The target is an AA1-like domain-containing protein from Claviceps, possibly a single domain of it.

Target sequence: MKASTILSLVGAALVSAAPAVDNTPREKIRELCHITDFFLQKTGEQVTHLSFKLSGRDAQDLLCSADNLPLPYDHKGFVCGDSKYRFGLRPGTEGAEYGLMIAHELGDAFGWWGVGNVPTNCHTAGTGINDVACGQAMNATVGLAW

Starting minibinder: MVRVEEYEEFYIVRIEVEDEDGNPVTYAFQVPKKEDPNKPRWPVFLWYLGNGERLMYDGEVEAETLEELIEELKKLVQ

Here is the predicted structure of the unmutated complex.
């Protein structure tokens, strides 16, 4: 079995076991990340572009971006530039369409992580009716903890 | 093979398995210590696969002891 196949099994089990509302249930928040300039483009179900700026303990307006997210995208992670921050797109909760998971790697195989919703306004864009662009509707934060 | 490192506020659990080609792959989980030891749900975060891929998974695993948690994690990576 290839490593990517094993990861899919682990990802599904981990996702199904996490009923948490936000970062608060685990422990007190260790870092608060501010999300600005969130922008997402998709064609059909394919997210073709995602970008935002992240400000936290070790970053200010750090650009985070990814193109052509794999499907399913809800377990994939990406590094923000050359930093120790990582992000992943998540389905939103409580009415939001999208959320972001942010992780701040502090050492080998450990750090802080959390998930939060990013409120968006989406509209038809581009050359087809299946082309959608989503901009950030209001400020968003993601609290990180272990 | 399983290796457990204990830190003040969490464990790191590394589980090594073989892929289809016989190559070793290591999963590295961070497992925060529970504030309430009577709650059977453990938060976990998977930081990477042994092939260097960085992935981000969080969840809860139901187990009463750390030893039971490790057995559940072994099932997930197999």
């Amino acid at each position: 079995m290839k490593a990517s196949t094993i990861l899919s099994l682990v990802g599904a089990a981990l996702v199904s076991a996490a009923p948490a509302v936000d970062n608060t249930p685990r422990e007190k928040i260790r870092e608060l990340c501010h999300i600005t300039d969130f922008f997402l483009q998709k064609t059909g179900e394919q997210v073709t572009h995602l970008s935002f700026k992240l400000s936290g303990r070790d970053a200010q307006d750090l650009l985070c971006s990814a193109d052509n997210l794999p499907l399913p995208y809800d377990h994939k992670g990406f590094v923000c530039g050359d930093s120790k921050y990582r992000f992943g797109l998540r389905p939103g909760t409580e009415g939001a369409e999208y959320g972001l998971m942010i992780a701040h790697e502090l050492g080998d195989a450990f750090g802080w992580w959390g998930v939060g919703n990013v409120p968006t306004n989406c509209h038809t864009a581009g050359t087809g009716i299946n082309d959608v662009a989503c901009g950030q509707a209001m400020n968003a934060t993601v609290g990180l903890a272990w | 093979m399983v290796r457990v490192e204990e830190y003040e506020e969490f464990y790191i659990v590394r589980i090594e398995v073989e892929d289809e080609d016989g190559n070793p792959v290591t999963y590295a989980f961070q497992v925060p210590k529970k504030e309430d030891p009577n709650k059977p749900r453990w938060p976990v975060f998977l930081w990477y696969l042994g092939n260097g891929e960085r992935l981000m998974y969080d969840g809860e695993v139901e187990a009463e002891t750390l030893e039971e948690l490790i057995e559940e994690l072994k099932k997930l990576v197999q």

All structures and binding effects described here were computed, not measured.

## Variant 1: R54W

With R54W, in strand 5, the binder was predicted to bind more tightly than the starting design. The arginine had rested against target R86, putting like charges together. In a shifted pose, the tryptophan's backbone hydrogen-bonded to that of target G77. Relief of charge repulsion probably helped, since a backbone bond does not itself require an indole ring. This variant became the parent.

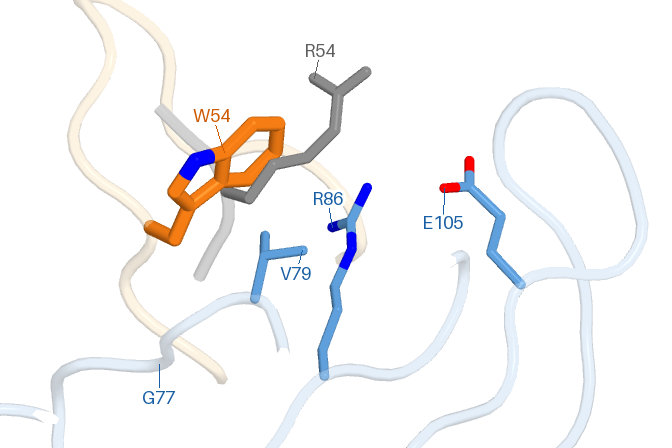
R54W near target G77, V79, R86 and E105, with the old side chain in gray, the new one in orange and target residues in blue. These views use one predicted model apiece and draw its polar contacts as dashes; a bond that most other predictions lack is treated as absent in the text.

## Variant 2: D58E and V61I

The predicted effect of D58E and V61I, both in strand 5, was positive. Binder D58 had formed a salt bridge with target R90 and touched M101. Glutamate kept both and also reached target W113 and V115, plausibly through its extra methylene. The pose moved, bringing binder Y27 onto target I6 and binder L76 onto target L9. Position 61 made no lasting contact either way, so D58E seemed the likelier contributor, although it was not tested alone. Both replacements were carried forward.

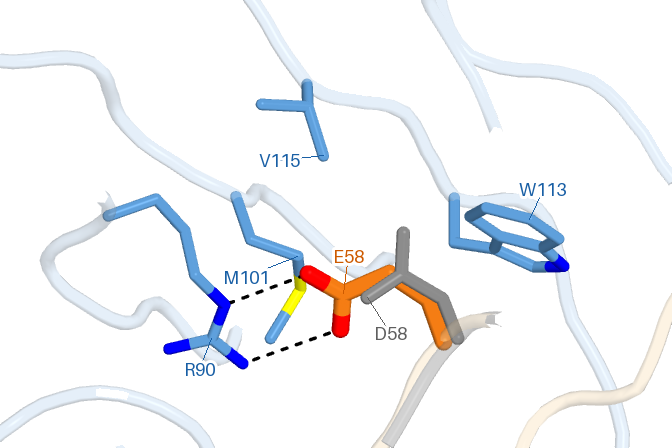
D58E with target R90, M101, W113 and V115.

## Variant 3: W47S and E58D

Combining W47S in strand 4 with E58D gave a poorer predicted binder. The tryptophan had covered target R86, A103, E105 and the A109 to G111 stretch, whereas serine held none of them. Aspartate preserved the salt bridge to target R90 but no longer reached V115, and the binder shifted. Both shorter side chains gave up packing, so either could have caused the decline. The parent was kept.

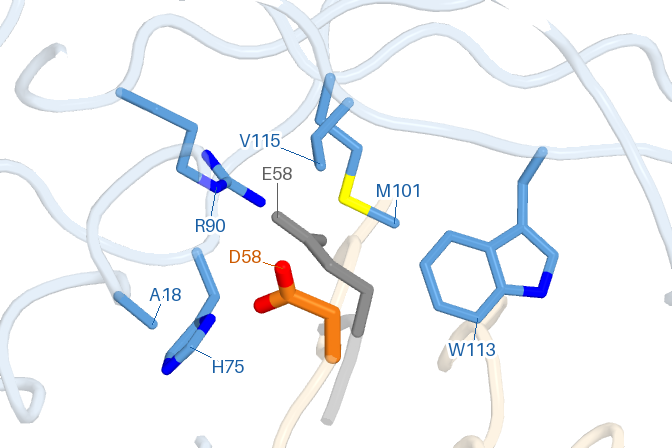
E58D among target H75, R90, M101, W113 and V115.

## Variant 4: R14Y and V17T

The strand 2 pair R14Y and V17T was predicted to bind more weakly and was dropped. Binder R14 had paired with the carboxylate of target D108, while the neutral tyrosine only grazed A109. Threonine lost the valine's contact with target K2. A salt bridge appeared between binder E53 and target K76, but the gains elsewhere apparently did not cover the losses.

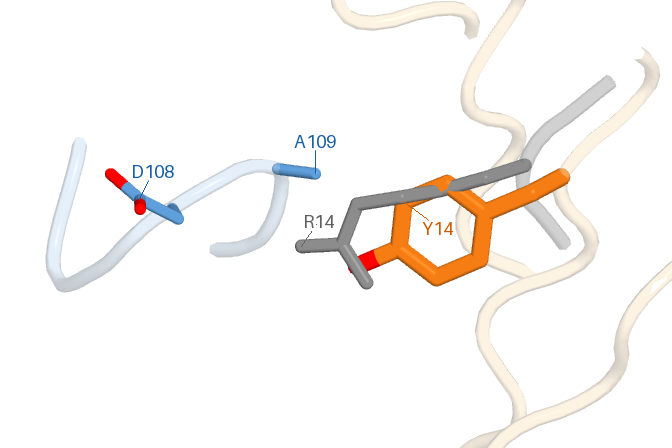
R14Y beside target D108 and A109.

## Variant 5: M56F and E58D

Together, M56F and E58D in strand 5 had a negative predicted effect. Methionine had lain against target G77, R86 and M101, with its backbone hydrogen-bonded to H75 and R90. In the altered pose, phenylalanine spread onto target K76, F87 and G88, but those hydrogen bonds were absent. Aspartate retained only the salt bridge to target R90. Lost backbone pairing and thinner packing at position 58 were both possible causes, and the parent stayed.

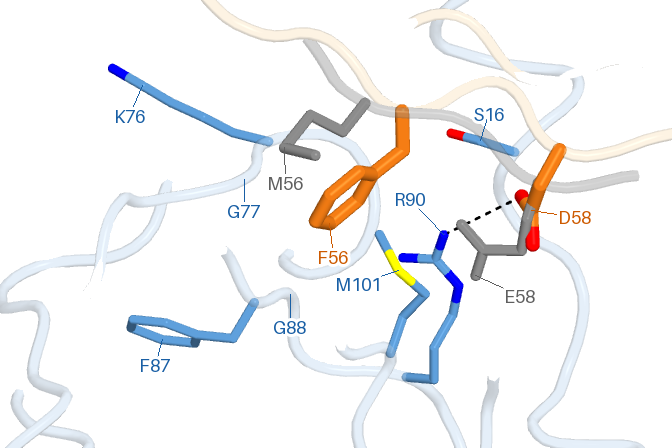
M56F and E58D with target K76, G77, F87, G88, R90 and M101.

## Variant 6: F45P and M56F

Pairing F45P in strand 4 with M56F produced a far poorer predicted binder. Binder F45 had sat on the hydrophobic patch of target M101, A103 and W113, and proline made no stable contact there. The pose changed, and F56 again lacked the backbone bonds to target H75 and R90. Proline has no amide hydrogen and may also have disturbed the binder's sheet, though its share of the loss was not isolated. The variant was set aside.

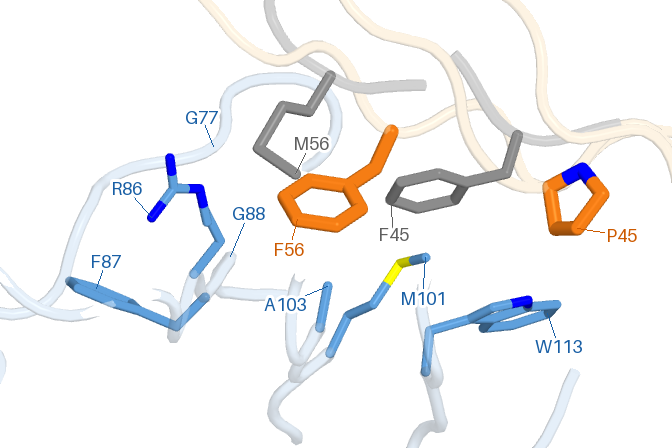
M56F and F45P, with the old binder laid onto the new pose, near target G77, F87, M101, A103 and W113.

## Variant 7: W47S and L49D

Weaker binding was predicted for W47S with L49D, both in strand 4. Of the broad target surface under the tryptophan, serine touched only A109, and the pose moved. Neither leucine nor aspartate at position 49 engaged the target consistently. A second decline with W47S suggested that the large ring mattered, although aspartate is also a poor strand former. Neither replacement was retained.

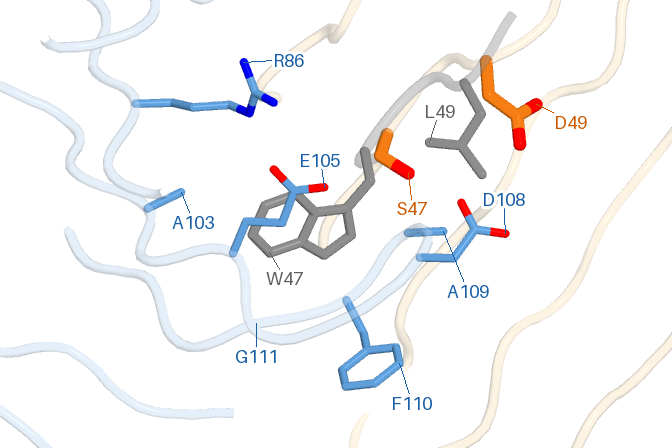
W47S and L49D with target R86, A103, E105, A109, F110 and G111.

## Variant 8: K75V

On its own, K75V in the binder's helix had a negative predicted effect. Lysine and valine each just brushed target L9, so the contacts did not explain the result. The low helix propensity of valine was one possible reason. The parent kept its lysine.

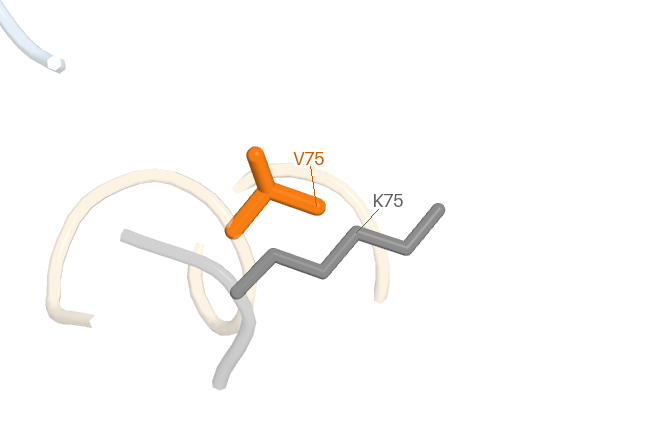
K75V, with no target residue near enough to be drawn.

## Variant 9: E9Y and W54L

The loop replacement E9Y, made with W54L, yielded a poorer predicted binder. Tyrosine stayed against target W146 but could not reproduce the glutamate's salt bridge to R30. Leucine kept the backbone bond to target G77 and added packing on G77, F78 and R86. Elsewhere, contacts with target I6 and L9 disappeared. The lost charge pair was a plausible cost, but the two replacements could not be separated, and both were discarded.

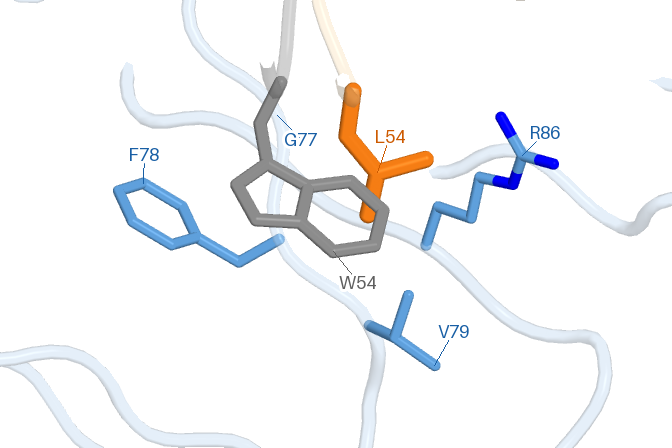
W54L next to target G77, F78, V79 and R86.

## Variant 10: D19S and R41M

With D19S in strand 2 and R41M in strand 4, the design was predicted to bind more weakly. The old residues had made only glancing contact with target K2 and S16, respectively, and the new ones made none that persisted. The effect may have been indirect, since the binder repositioned and its M56 backbone lost the hydrogen bond to target R90. The parent was unchanged.

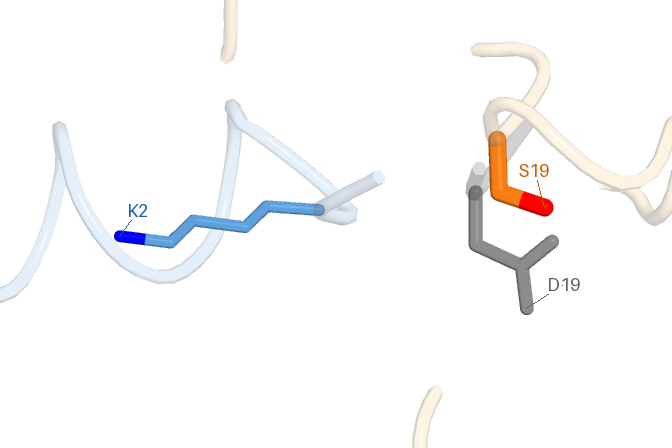
D19S near target K2.

## Variant 11: P43F and M56F

The variant carrying P43F in strand 4 and M56F was predicted to bind far more tightly. Proline had made no lasting contact, whereas F43 lay against target P25 and R26, whose ring and long aliphatic stem suit a nonpolar neighbor. This time F56 kept the methionine's packing on target G77, R86 and M101 and its backbone bonds to H75 and R90, with further hydrogen bonding to H75. Binder E9 also gained a hydrogen bond to target W146, and binder E53 a salt bridge to target K76.

M56F had previously accompanied losses, which pointed toward position 43, but those pairings had also removed other contacts. Neither replacement could be credited alone, and both entered the new parent.

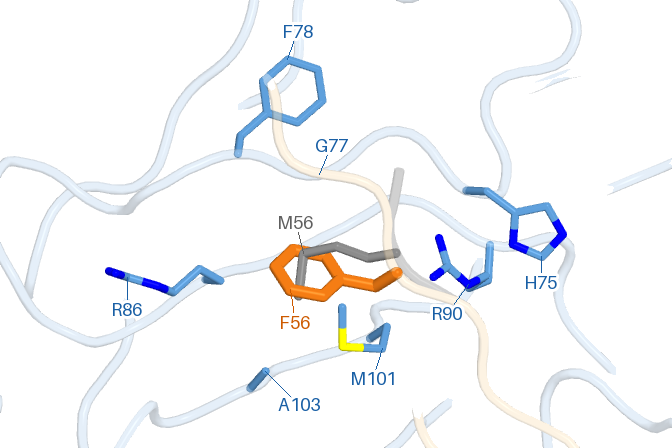
M56F among target H75, G77, R86, R90 and M101.

## Variant 12: F43L

Predicted binding was essentially unchanged by F43L. Leucine remained on target R26 and gave up P25. This implied that neither an aromatic ring nor the P25 contact was essential, and that a medium-sized hydrophobic side chain could serve. The parent retained F43.

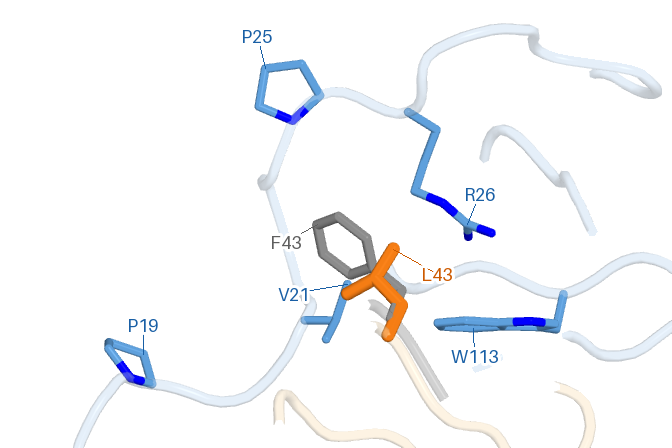
F43L with target P19, V21, P25, R26 and W113.

## Variant 13: E58Y and V77L

For E58Y with the helix replacement V77L, the predicted effect was strongly negative. Tyrosine still touched target R90, W113 and V115 and extended to A13 and L14, but the salt bridge to R90 was gone. Binder F56 also lost backbone hydrogen bonds to target H75 and R90. Leucine settled against target M1 and I6, which valine had only skimmed. Added packing apparently could not replace the polar links around R90, although a cost from V77L remained possible. Neither was adopted.

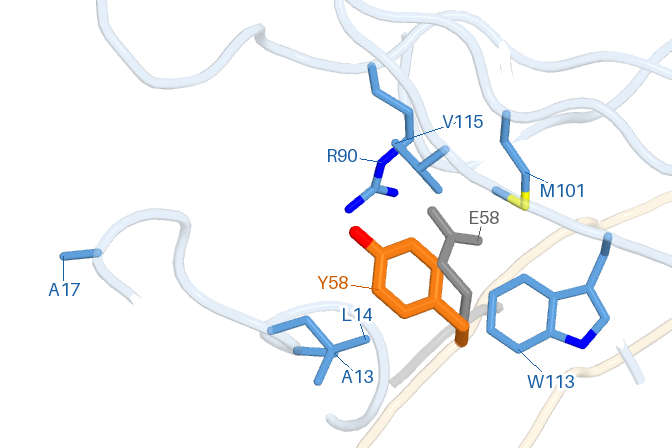
E58Y near target A13, L14, R90, W113 and V115.

## Variant 14: P32F

The single replacement P32F, in strand 3, made a much poorer predicted binder. Proline had fitted against target R26 and W146, while phenylalanine met W113 and W146. The pose shifted, and binder F56 lost backbone hydrogen bonds to target H75 and R90. The bulkier ring probably pushed the binder out of its earlier alignment. Proline stayed in the parent.

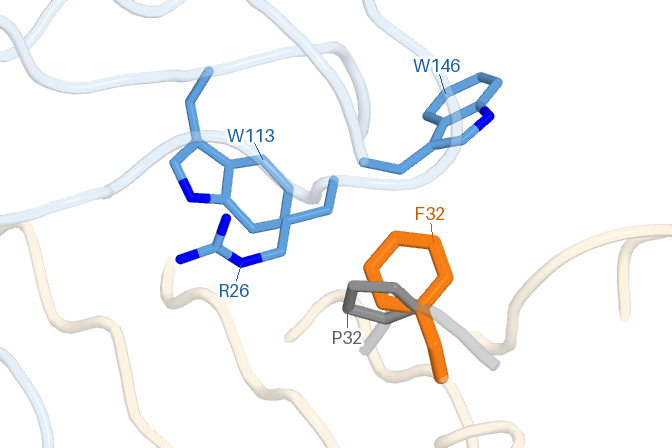
P32F with target R26, W113 and W146.

## Variant 15: F10Y and W54S

Much weaker binding was predicted when F10Y in strand 2 was combined with W54S. Binder F10 had contacted both target F110 and W146, but tyrosine kept only W146. Serine scarcely reached target G77, where tryptophan had both packed and formed a backbone bond. As the binder moved, its R14 lost the salt bridge to target D108 and its F43 left target R26. Either the added hydroxyl or the loss of bulk could have started this rearrangement, and the variant was dropped.

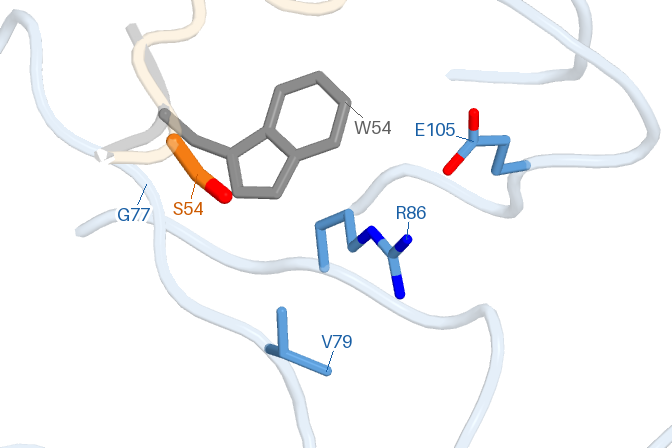
W54S beside target G77, V79, R86 and E105.

## Variant 16: W47L

W47L alone had a large negative predicted effect. Leucine maintained contact with target E105 and A109 but lost A103, F110 and G111. Small residues such as alanine and glycine leave room for a broad, flat indole, which a branched leucine presumably could not fill. This agreed with both serine variants and tied the loss directly to position 47. Tryptophan was kept.

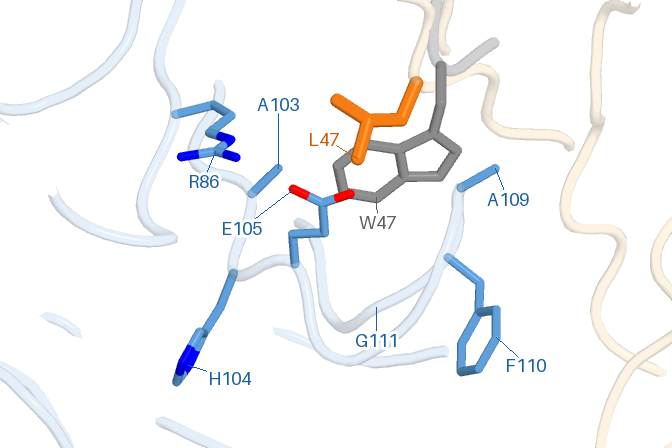
W47L with target A103, E105, A109, F110 and G111.

## Variant 17: R41Q and Y57L

Bearing R41Q in strand 4 and Y57L in strand 5, the binder was predicted to bind far more weakly. Glutamine lost the arginine's faint contact with target P25. Leucine stayed on target H75 but exchanged V15 for L14. In the new pose, binder E53 lost its salt bridge to target K76, and binder W54 its backbone bond to target G77. Loosening of strand 5 may explain the decline, though neither replacement was tested separately. The parent stood.

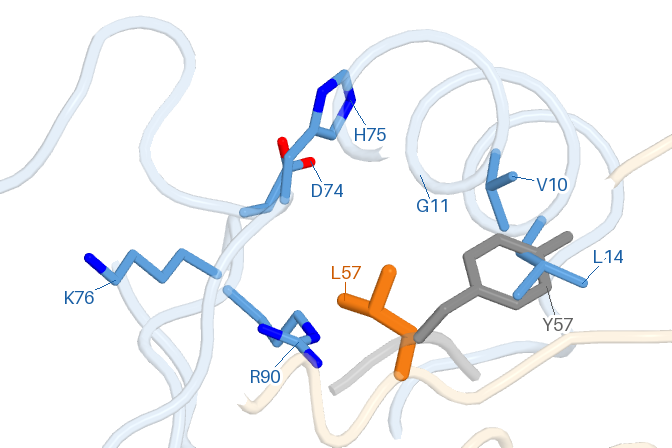
Y57L near target L14, D74, H75, K76 and R90.

## The best design and what the predictions favored

Variant 11 was the best overall. It carried P43F, R54W, M56F, D58E and V61I, and was predicted to bind far more tightly than the starting design, with a confidently modelled interface.

Final sequence: MVRVEEYEEFYIVRIEVEDEDGNPVTYAFQVPKKEDPNKPRWFVFLWYLGNGEWLFYEGEIEAETLEELIEELKKLVQ

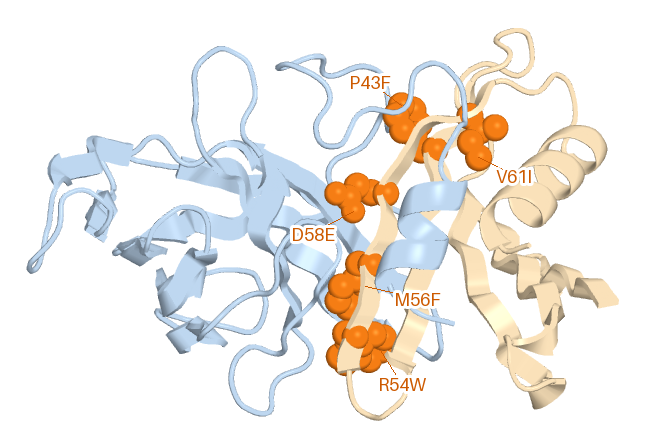
The whole final complex, with the target in pale blue, the binder in pale orange and side chains that differ from the start as orange spheres.

The predictions favored a broad hydrophobic face on binder strand 4. The clearest preference was for tryptophan at position 47, spanning target A103, E105 and A109 to G111. Beside it, binder F45 covered target M101, A103 and W113, and either phenylalanine or leucine at position 43 served against target R26.

On strand 5, they favored backbone hydrogen bonds to target H75, G77 and R90, a large neutral residue at position 54, and glutamate at 58, which combined a salt bridge to target R90 with reach to W113 and V115. Phenylalanine at 56 accompanied a gain only when its backbone bonds survived. The best design also kept binder F10 against target F110 and W146, binder Y57 against target V15 and H75, and salt bridges from binder E9, R14 and E53 to target R30, D108 and K76, respectively, though none of these was tested alone.

The predictions argued against a positive charge at binder position 54 near target R86, a smaller side chain at 47, a bulky ring in place of P32, and valine at helix position 75. Less directly, they disfavored proline at 45 and a shorter or uncharged residue at 58. Extra packing generally did not improve predicted binding when it came with the loss of strand 5's backbone hydrogen bonds.